# Minibinder variants against a Bacillota HTH HARE-type domain-containing protein

Target (possibly one domain of the full protein): MTQCEAIIEALQALGGEATIKEVDEWLDRNYPNRWKGSGTSLADMVPLERGGNISSSVPQHFRVLERVGPGRYKLTYEL

Starting minibinder, 84 residues: MEEKREALRKYSRYFRKENREILESYIESGSKLSAELELKESGKTYNMQFYDENGNYLFWAIIPTDDAFEFAKAMRIPIRIRIQ

Co-folded model of the target and the binder:
Amino acid sequence: MTQCEAIIEALQALGGEATIKEVDEWLDRNYPNRWKGSGTSLADMVPLERGGNISSSVPQHFRVLERVGPGRYKLTYEL
Amino acid sequence: MEEKREALRKYSRYFRKENREILESYIESGSKLSAELELKESGKTYNMQFYDENGNYLFWAIIPTDDAFEFAKAMRIPIRIRIQ
Repeated sequence: MTQCEAIIEALQALGGEATIKEVDEWLDRNYPNRWKGSGTSLADMVPLERGGNISSSVPQHFRVLERVGPGRYKLTYEL
Repeated sequence: MEEKREALRKYSRYFRKENREILESYIESGSKLSAELELKESGKTYNMQFYDENGNYLFWAIIPTDDAFEFAKAMRIPIRIRIQ
């Protein structure tokens, strides 16, 4: 829950799209020693209809990402 | 009404589509909202939580601190800063 919010913060600050490494670097600067890595959460924040992990417990309202390439995710907020 | 729509357009990138639709419906009806702001540990963003006039929780958004104040001002949304 808290990590998902921080991931949204990171992606917003990084221009809406970023790699796992870029997100982890941002999180390490802004939330030092809080999480081991963001890769699993990023993948789980993809909606099921876009290939998200069906067995994840990440709530629907945090499933706001799109995978746009290997290890690369973007916020899907629309106009 | 036009100022509110301009504000929603300007800051739309912080809101899910479903939540933008809720905000648009409130602009259209003239109904009142309120919001509670909780500063994230980063110090850079608020968790902005929106409530209807009866105090029922509606949704949240992560929004930079200055943009949260500008949005609330333009939308005529009273805010409270939550201290933990």

The site combined the target's helical residues Glu5, Ile8, Glu9 and Gln12 with its Asn30–Arg34 segment and a patch around its His61, Phe62, Val64 and Tyr77. The starting binder met this surface with Tyr14, Arg16 and Arg20, a loop including Lys40 to Lys44, Thr45 on strand 2, and Trp60 and Ile62 on strand 3.

All structures and binding effects here, however plausible, were computed rather than measured. Each trial made one mutation in the parent, meaning the best design up to that point.

## 1. K40S

With the parent as the baseline, K40S sharply lowered predicted affinity. In the binder's loop, Lys40 had formed a salt bridge with target Glu5 and rested against target Glu9. The serine variant could not be placed reliably on the target. Serine has neither lysine's charge nor its long hydrocarbon stem, and either loss could have mattered. Lys40 stayed.

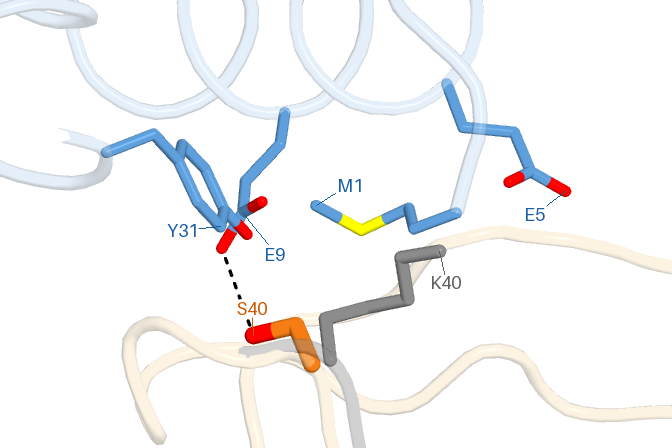
K40S beside target Met1, Glu5, Glu9 and Tyr31, with the old side chain in gray, the new one in orange and target residues in blue. These views use one predicted model apiece and draw its polar contacts as dashes; only those that persist from model to model count as bonds in the text.

## 2. T45Y

Once T45Y was introduced, the design became a far weaker binder in the prediction. Thr45, on binder strand 2, had lain against target Glu9 and hydrogen-bonded to it. With tyrosine, no dependable complex emerged. Tyrosine carries its hydroxyl at the far end of a large ring, which probably did not fit so close to the target helix. The mutation was dropped.

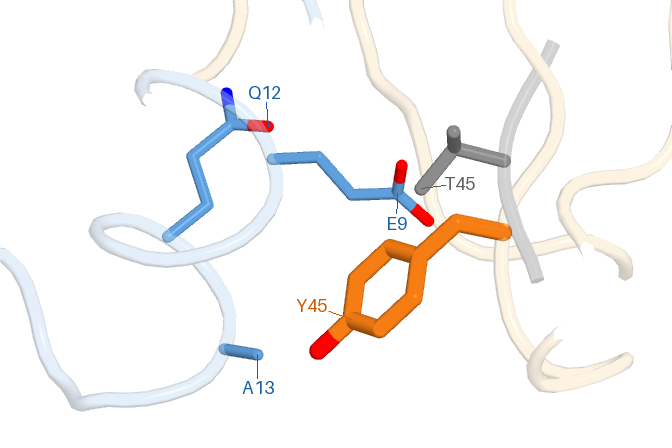
T45Y with target Glu9, Gln12 and Ala13.

## 3. K40L

If K40L were made, binding would be expected to improve. The binder gave up Lys40's salt bridge to target Glu5, and Leu40 settled against target Met1. Elsewhere, binder Trp60 gained a hydrogen bond to target His61. Taken with the serine result, this suggested that nonpolar reach mattered more than charge at position 40. The variant became the parent.

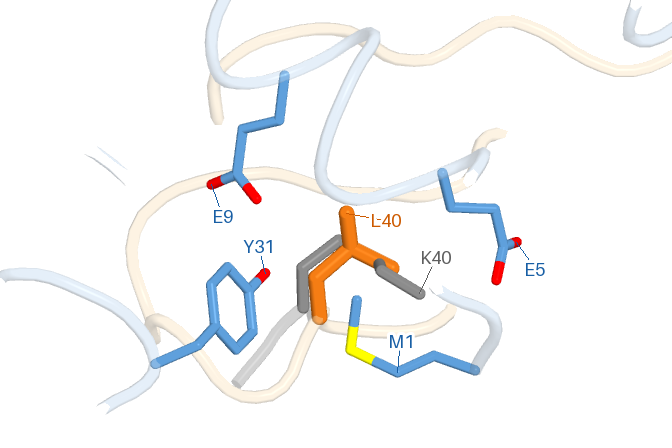
K40L among target Met1, Glu5, Glu9 and Tyr31.

## 4. T45S

Relative to the new parent, T45S greatly raised predicted affinity. Binder Ser45 kept both the hydrogen bond and the close contact that threonine had made with target Glu9, while binder Lys44 gained packing against target Asn30. Removing threonine's methyl group may have eased a tight fit while preserving the hydroxyl, although the contacts hardly explained so large a gain. Ser45 was carried forward with Leu40.

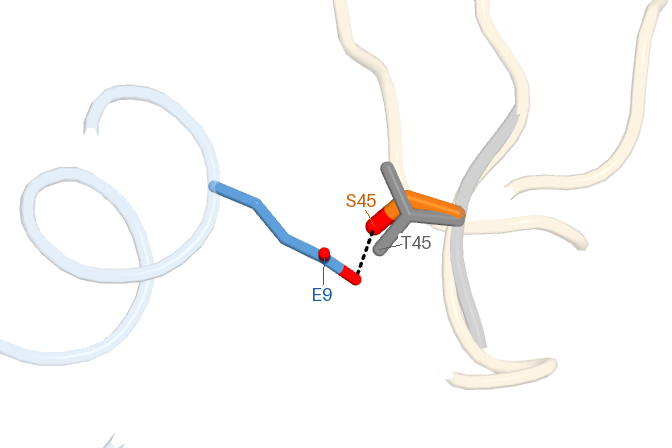
T45S next to target Glu9.

## 5. S42Y

With S42Y in place, the design was predicted to bind far more weakly. Ser42, in the binder's loop, had hydrogen-bonded to target Glu9 and tucked against target Tyr31. The variant had no trustworthy bound arrangement, plausibly because an aromatic ring overfilled the space between those residues. Ser42 was retained.

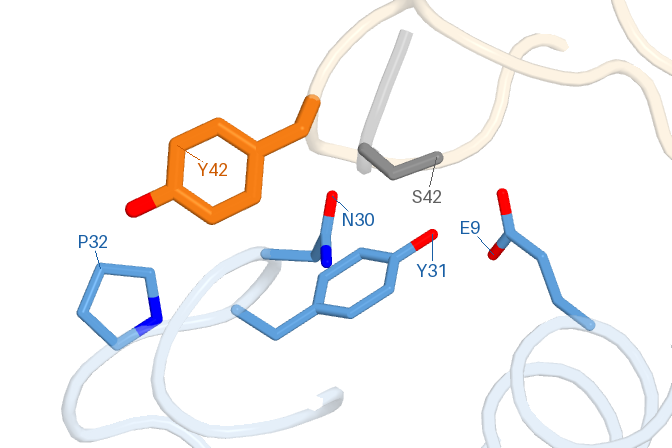
S42Y with target Glu9, Asn30, Tyr31 and Pro32.

## 6. K17I

Were K17I made, binding would be expected to stay about the same. Lys17, on binder helix 2, had no persistent contact with the target, and isoleucine only grazed target Tyr77. Binder Arg20 picked up a salt bridge to target Glu78 without evident benefit. Position 17 appeared peripheral, and the parent was unchanged.

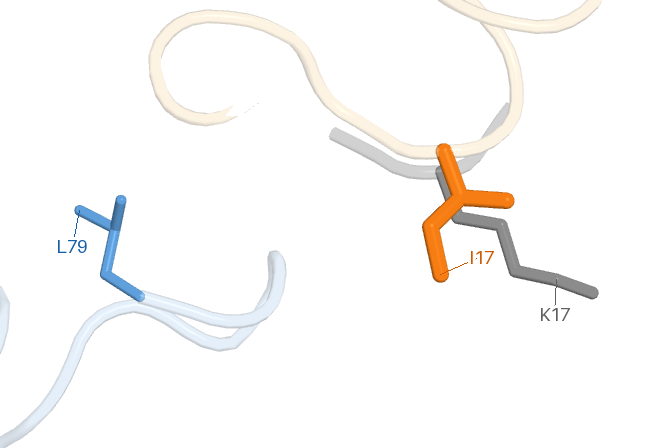
K17I shown with target Leu79.

## 7. Y14F

Y14F kept computed affinity near the parent's level. On binder helix 1, tyrosine and phenylalanine both leaned on target Gln12. The ring therefore seemed to supply the contact, with the hydroxyl adding little. Tyr14 stayed.

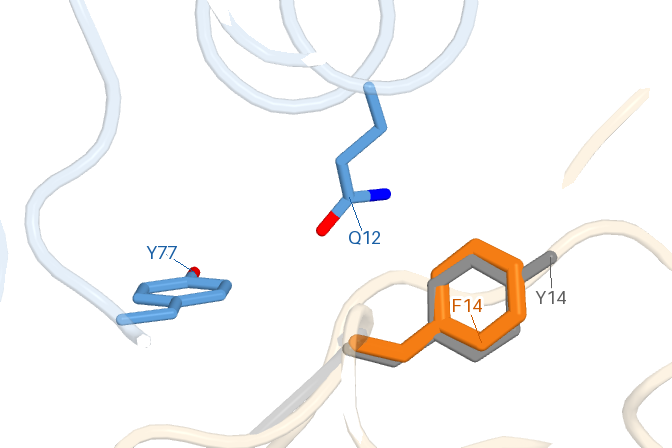
Y14F beside target Gln12 and Tyr77.

## 8. E41D

Once E41D was introduced, modelled binding was neither clearly tighter nor weaker. Like glutamate, aspartate in the binder's loop touched target Met1 and Tyr31 and formed a salt bridge with target Arg34. Binder Lys44 lost its packing against target Asn30. Either acid could apparently reach the target's arginine, and Glu41 was kept.

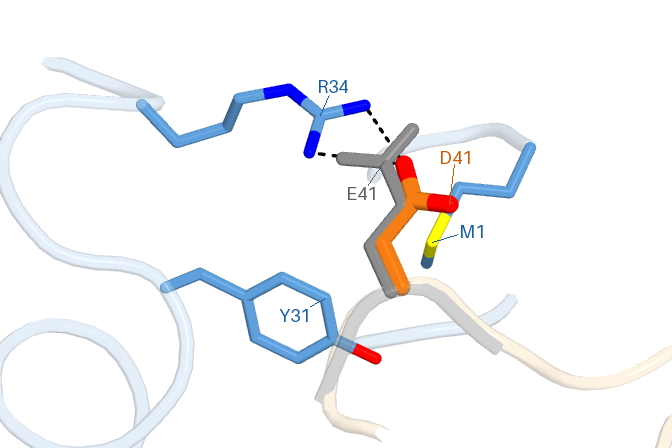
E41D with target Met1, Tyr31 and Arg34.

## 9. L40Y

If L40Y were made, binding would be compromised, according to the prediction. In the parent, Leu40 lay against target Met1 and Glu9. Tyrosine kept those contacts and added packing and a hydrogen bond with target Glu5. However, binder Glu41 lost touch with target Met1, and binder Trp60 lost both its contact with target Ile8 and its hydrogen bond to target His61. The larger ring may have gained local contacts at the expense of the wider fit. Leu40 remained.

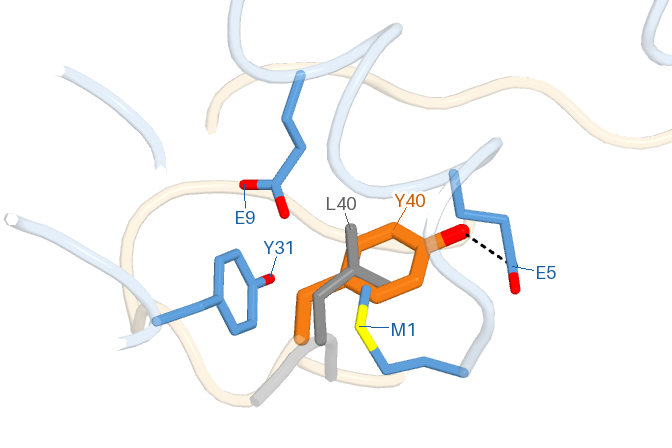
L40Y among target Met1, Glu5, Glu9 and Tyr31.

## 10. N47R

Against the parent, N47R left predicted affinity roughly at baseline. Asn47, on binder strand 2, had hydrogen-bonded to target Glu5, and arginine formed a salt bridge with the same residue. The cost of desolvating and ordering a long charged side chain may have offset the added attraction. The mutation was not adopted.

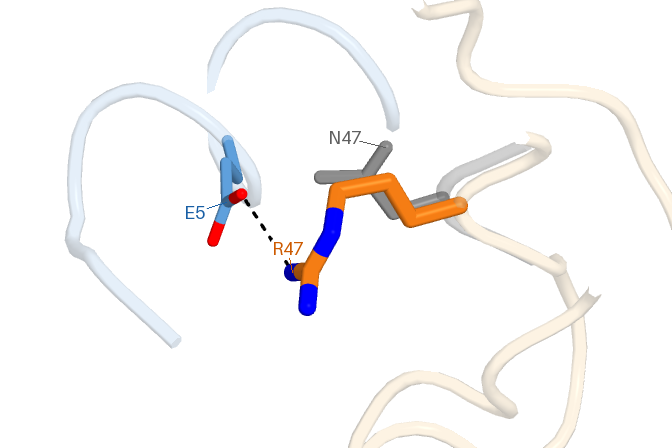
N47R next to target Glu5.

## 11. S42V

With S42V introduced, the design became a much weaker binder in the prediction. Binder Ser42 had engaged target Glu9 and Tyr31, whereas the valine variant could not be positioned with confidence. Valine cannot donate a side-chain hydrogen bond, and it branches close to the backbone. Together with S42Y, this pointed to a need for a small polar residue, though size and hydrogen bonding were not separated. Ser42 stayed.

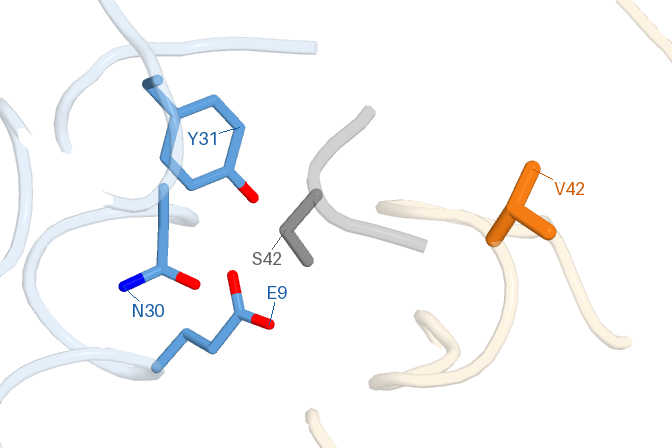
S42V, laid onto the parent's pose, with target Glu9, Asn30 and Tyr31.

## 12. K44R

If K44R were made, predicted binding would be essentially untouched. Lys44, in the binder's loop, had touched and hydrogen-bonded to target Asn30. Arginine lay against target Trp26 instead, apparently trading one contact for another of similar worth. The parent kept Lys44.

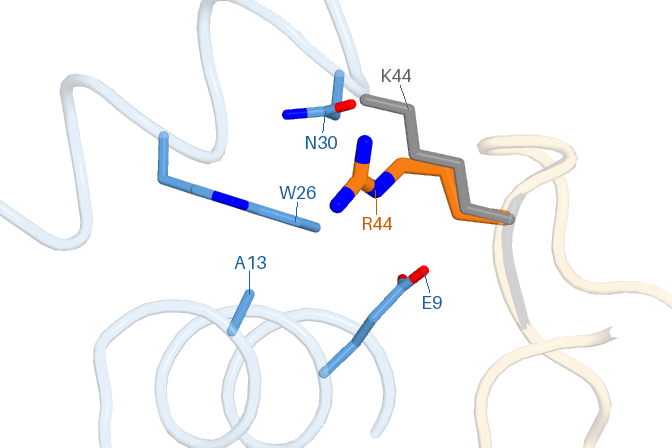
K44R with target Glu9, Ala13, Trp26 and Asn30.

## 13. W60Y

Compared with the parent, W60Y raised predicted affinity. On binder strand 3, tyrosine preserved tryptophan's packing against target Ile8, His61 and Phe62, and the hydrogen bond to target His61 now went to its backbone. Binder Arg16 lost its own hydrogen bond to that backbone, while binder Leu40 gained contact with target Glu5. The smaller ring may have seated the binder better while placing a hydroxyl near the target's main chain. Tyr60 joined Leu40 and Ser45 in the parent.

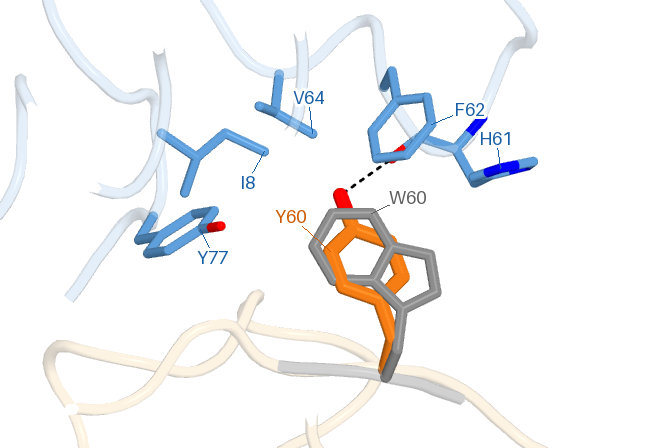
W60Y among target Ile8, His61, Phe62, Val64 and Tyr77.

## 14. K44L

Once K44L was introduced, the design was predicted to bind about as tightly as before. Binder Lys44's hydrogen bond to target Asn30 gave way to nonpolar contact between leucine and target Trp26. Positive charge thus seemed dispensable here, but leucine offered no clear advantage and was not kept.

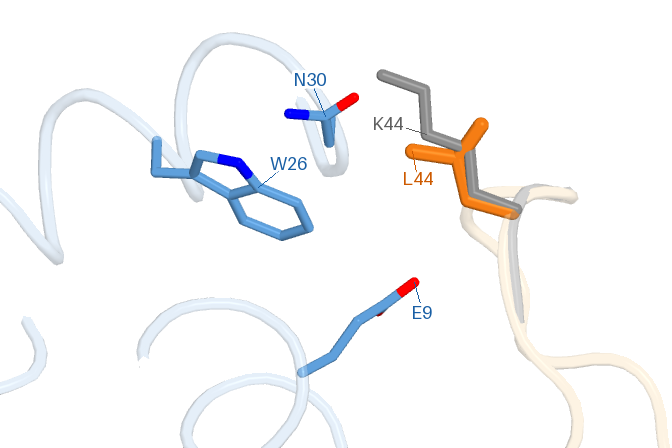
K44L beside target Glu9, Trp26 and Asn30.

## 15. L40P

Were L40P made, binding would be expected to suffer severely. Binder Leu40 had covered target Met1, Glu5 and Glu9, whereas proline made no lasting contact. Binder Glu41 also lost target Met1, and binder Glu38 came close to the like-charged target Glu5. A new backbone hydrogen bond between binder Ser45 and target Glu9 did not compensate. Proline's short, constrained ring probably both removed packing and reshaped the loop. Leu40 was retained.

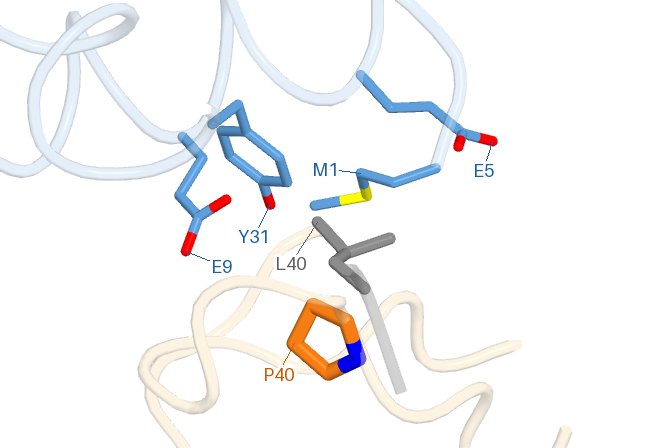
L40P with target Met1, Glu5, Glu9 and Tyr31.

## 16. R16D

With the parent as the baseline, R16D lowered computed affinity. Arg16, in a binder loop, had stretched across target Val64 and Tyr77, and aspartate reached only the latter. A short carboxylate side chain was probably a poor substitute for arginine's long stem on this largely nonpolar patch. Arg16 stayed.

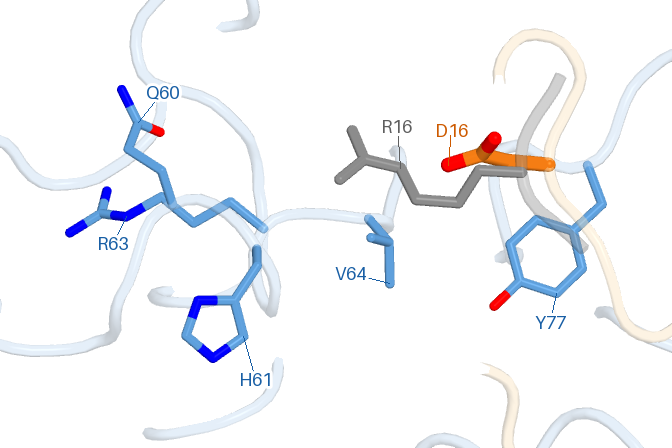
R16D with target Gln60, His61, Arg63, Val64 and Tyr77.

## Final design

The best design was the variant from trial 13, carrying K40L, T45S and W60Y. It was predicted to bind far better than the start, and its interface was modelled with confidence.

Final sequence: MEEKREALRKYSRYFRKENREILESYIESGSKLSAELELLESGKSYNMQFYDENGNYLFYAIIPTDDAFEFAKAMRIPIRIRIQ

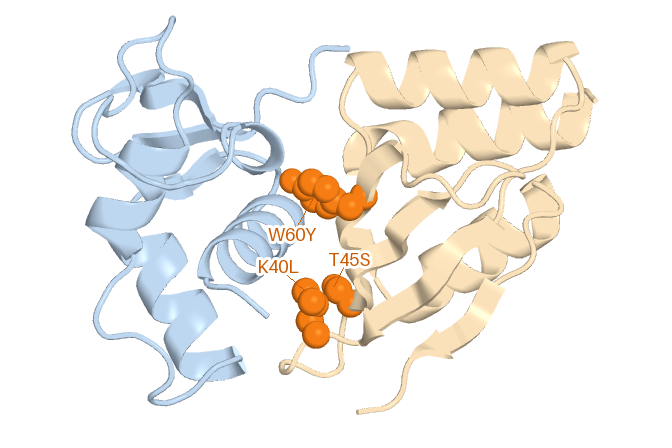
The whole final complex, with the target in pale blue, the binder in pale orange and the side chains changed by K40L, T45S and W60Y as orange spheres.

## What this target wants from a binder

Around target Glu9, the predictions favored small hydrogen-bond donors, with serine at binder positions 42 and 45. At binder position 40 they favored a medium-sized aliphatic side chain, leucine, lying across target Met1, Glu5 and Glu9. At binder position 60 they preferred tyrosine, whose ring covered target Ile8, His61 and Phe62 and whose hydroxyl could reach the target's backbone. Binder position 16 did better with arginine's long reach over target Val64 and Tyr77.

Other binder positions were more permissive: either acid at 41 opposite target Arg34, tyrosine or phenylalanine at 14, asparagine or arginine at 47, and every residue tried at 17 and 44. Binder Arg20 and Ile62 also contacted the target but were never varied.

The predictions argued against larger or branched side chains at binder positions 42 and 45, against serine, proline or tyrosine at 40, and against aspartate at 16. Although the target helix was acidic, they appeared to reward a close fit more than added positive charge.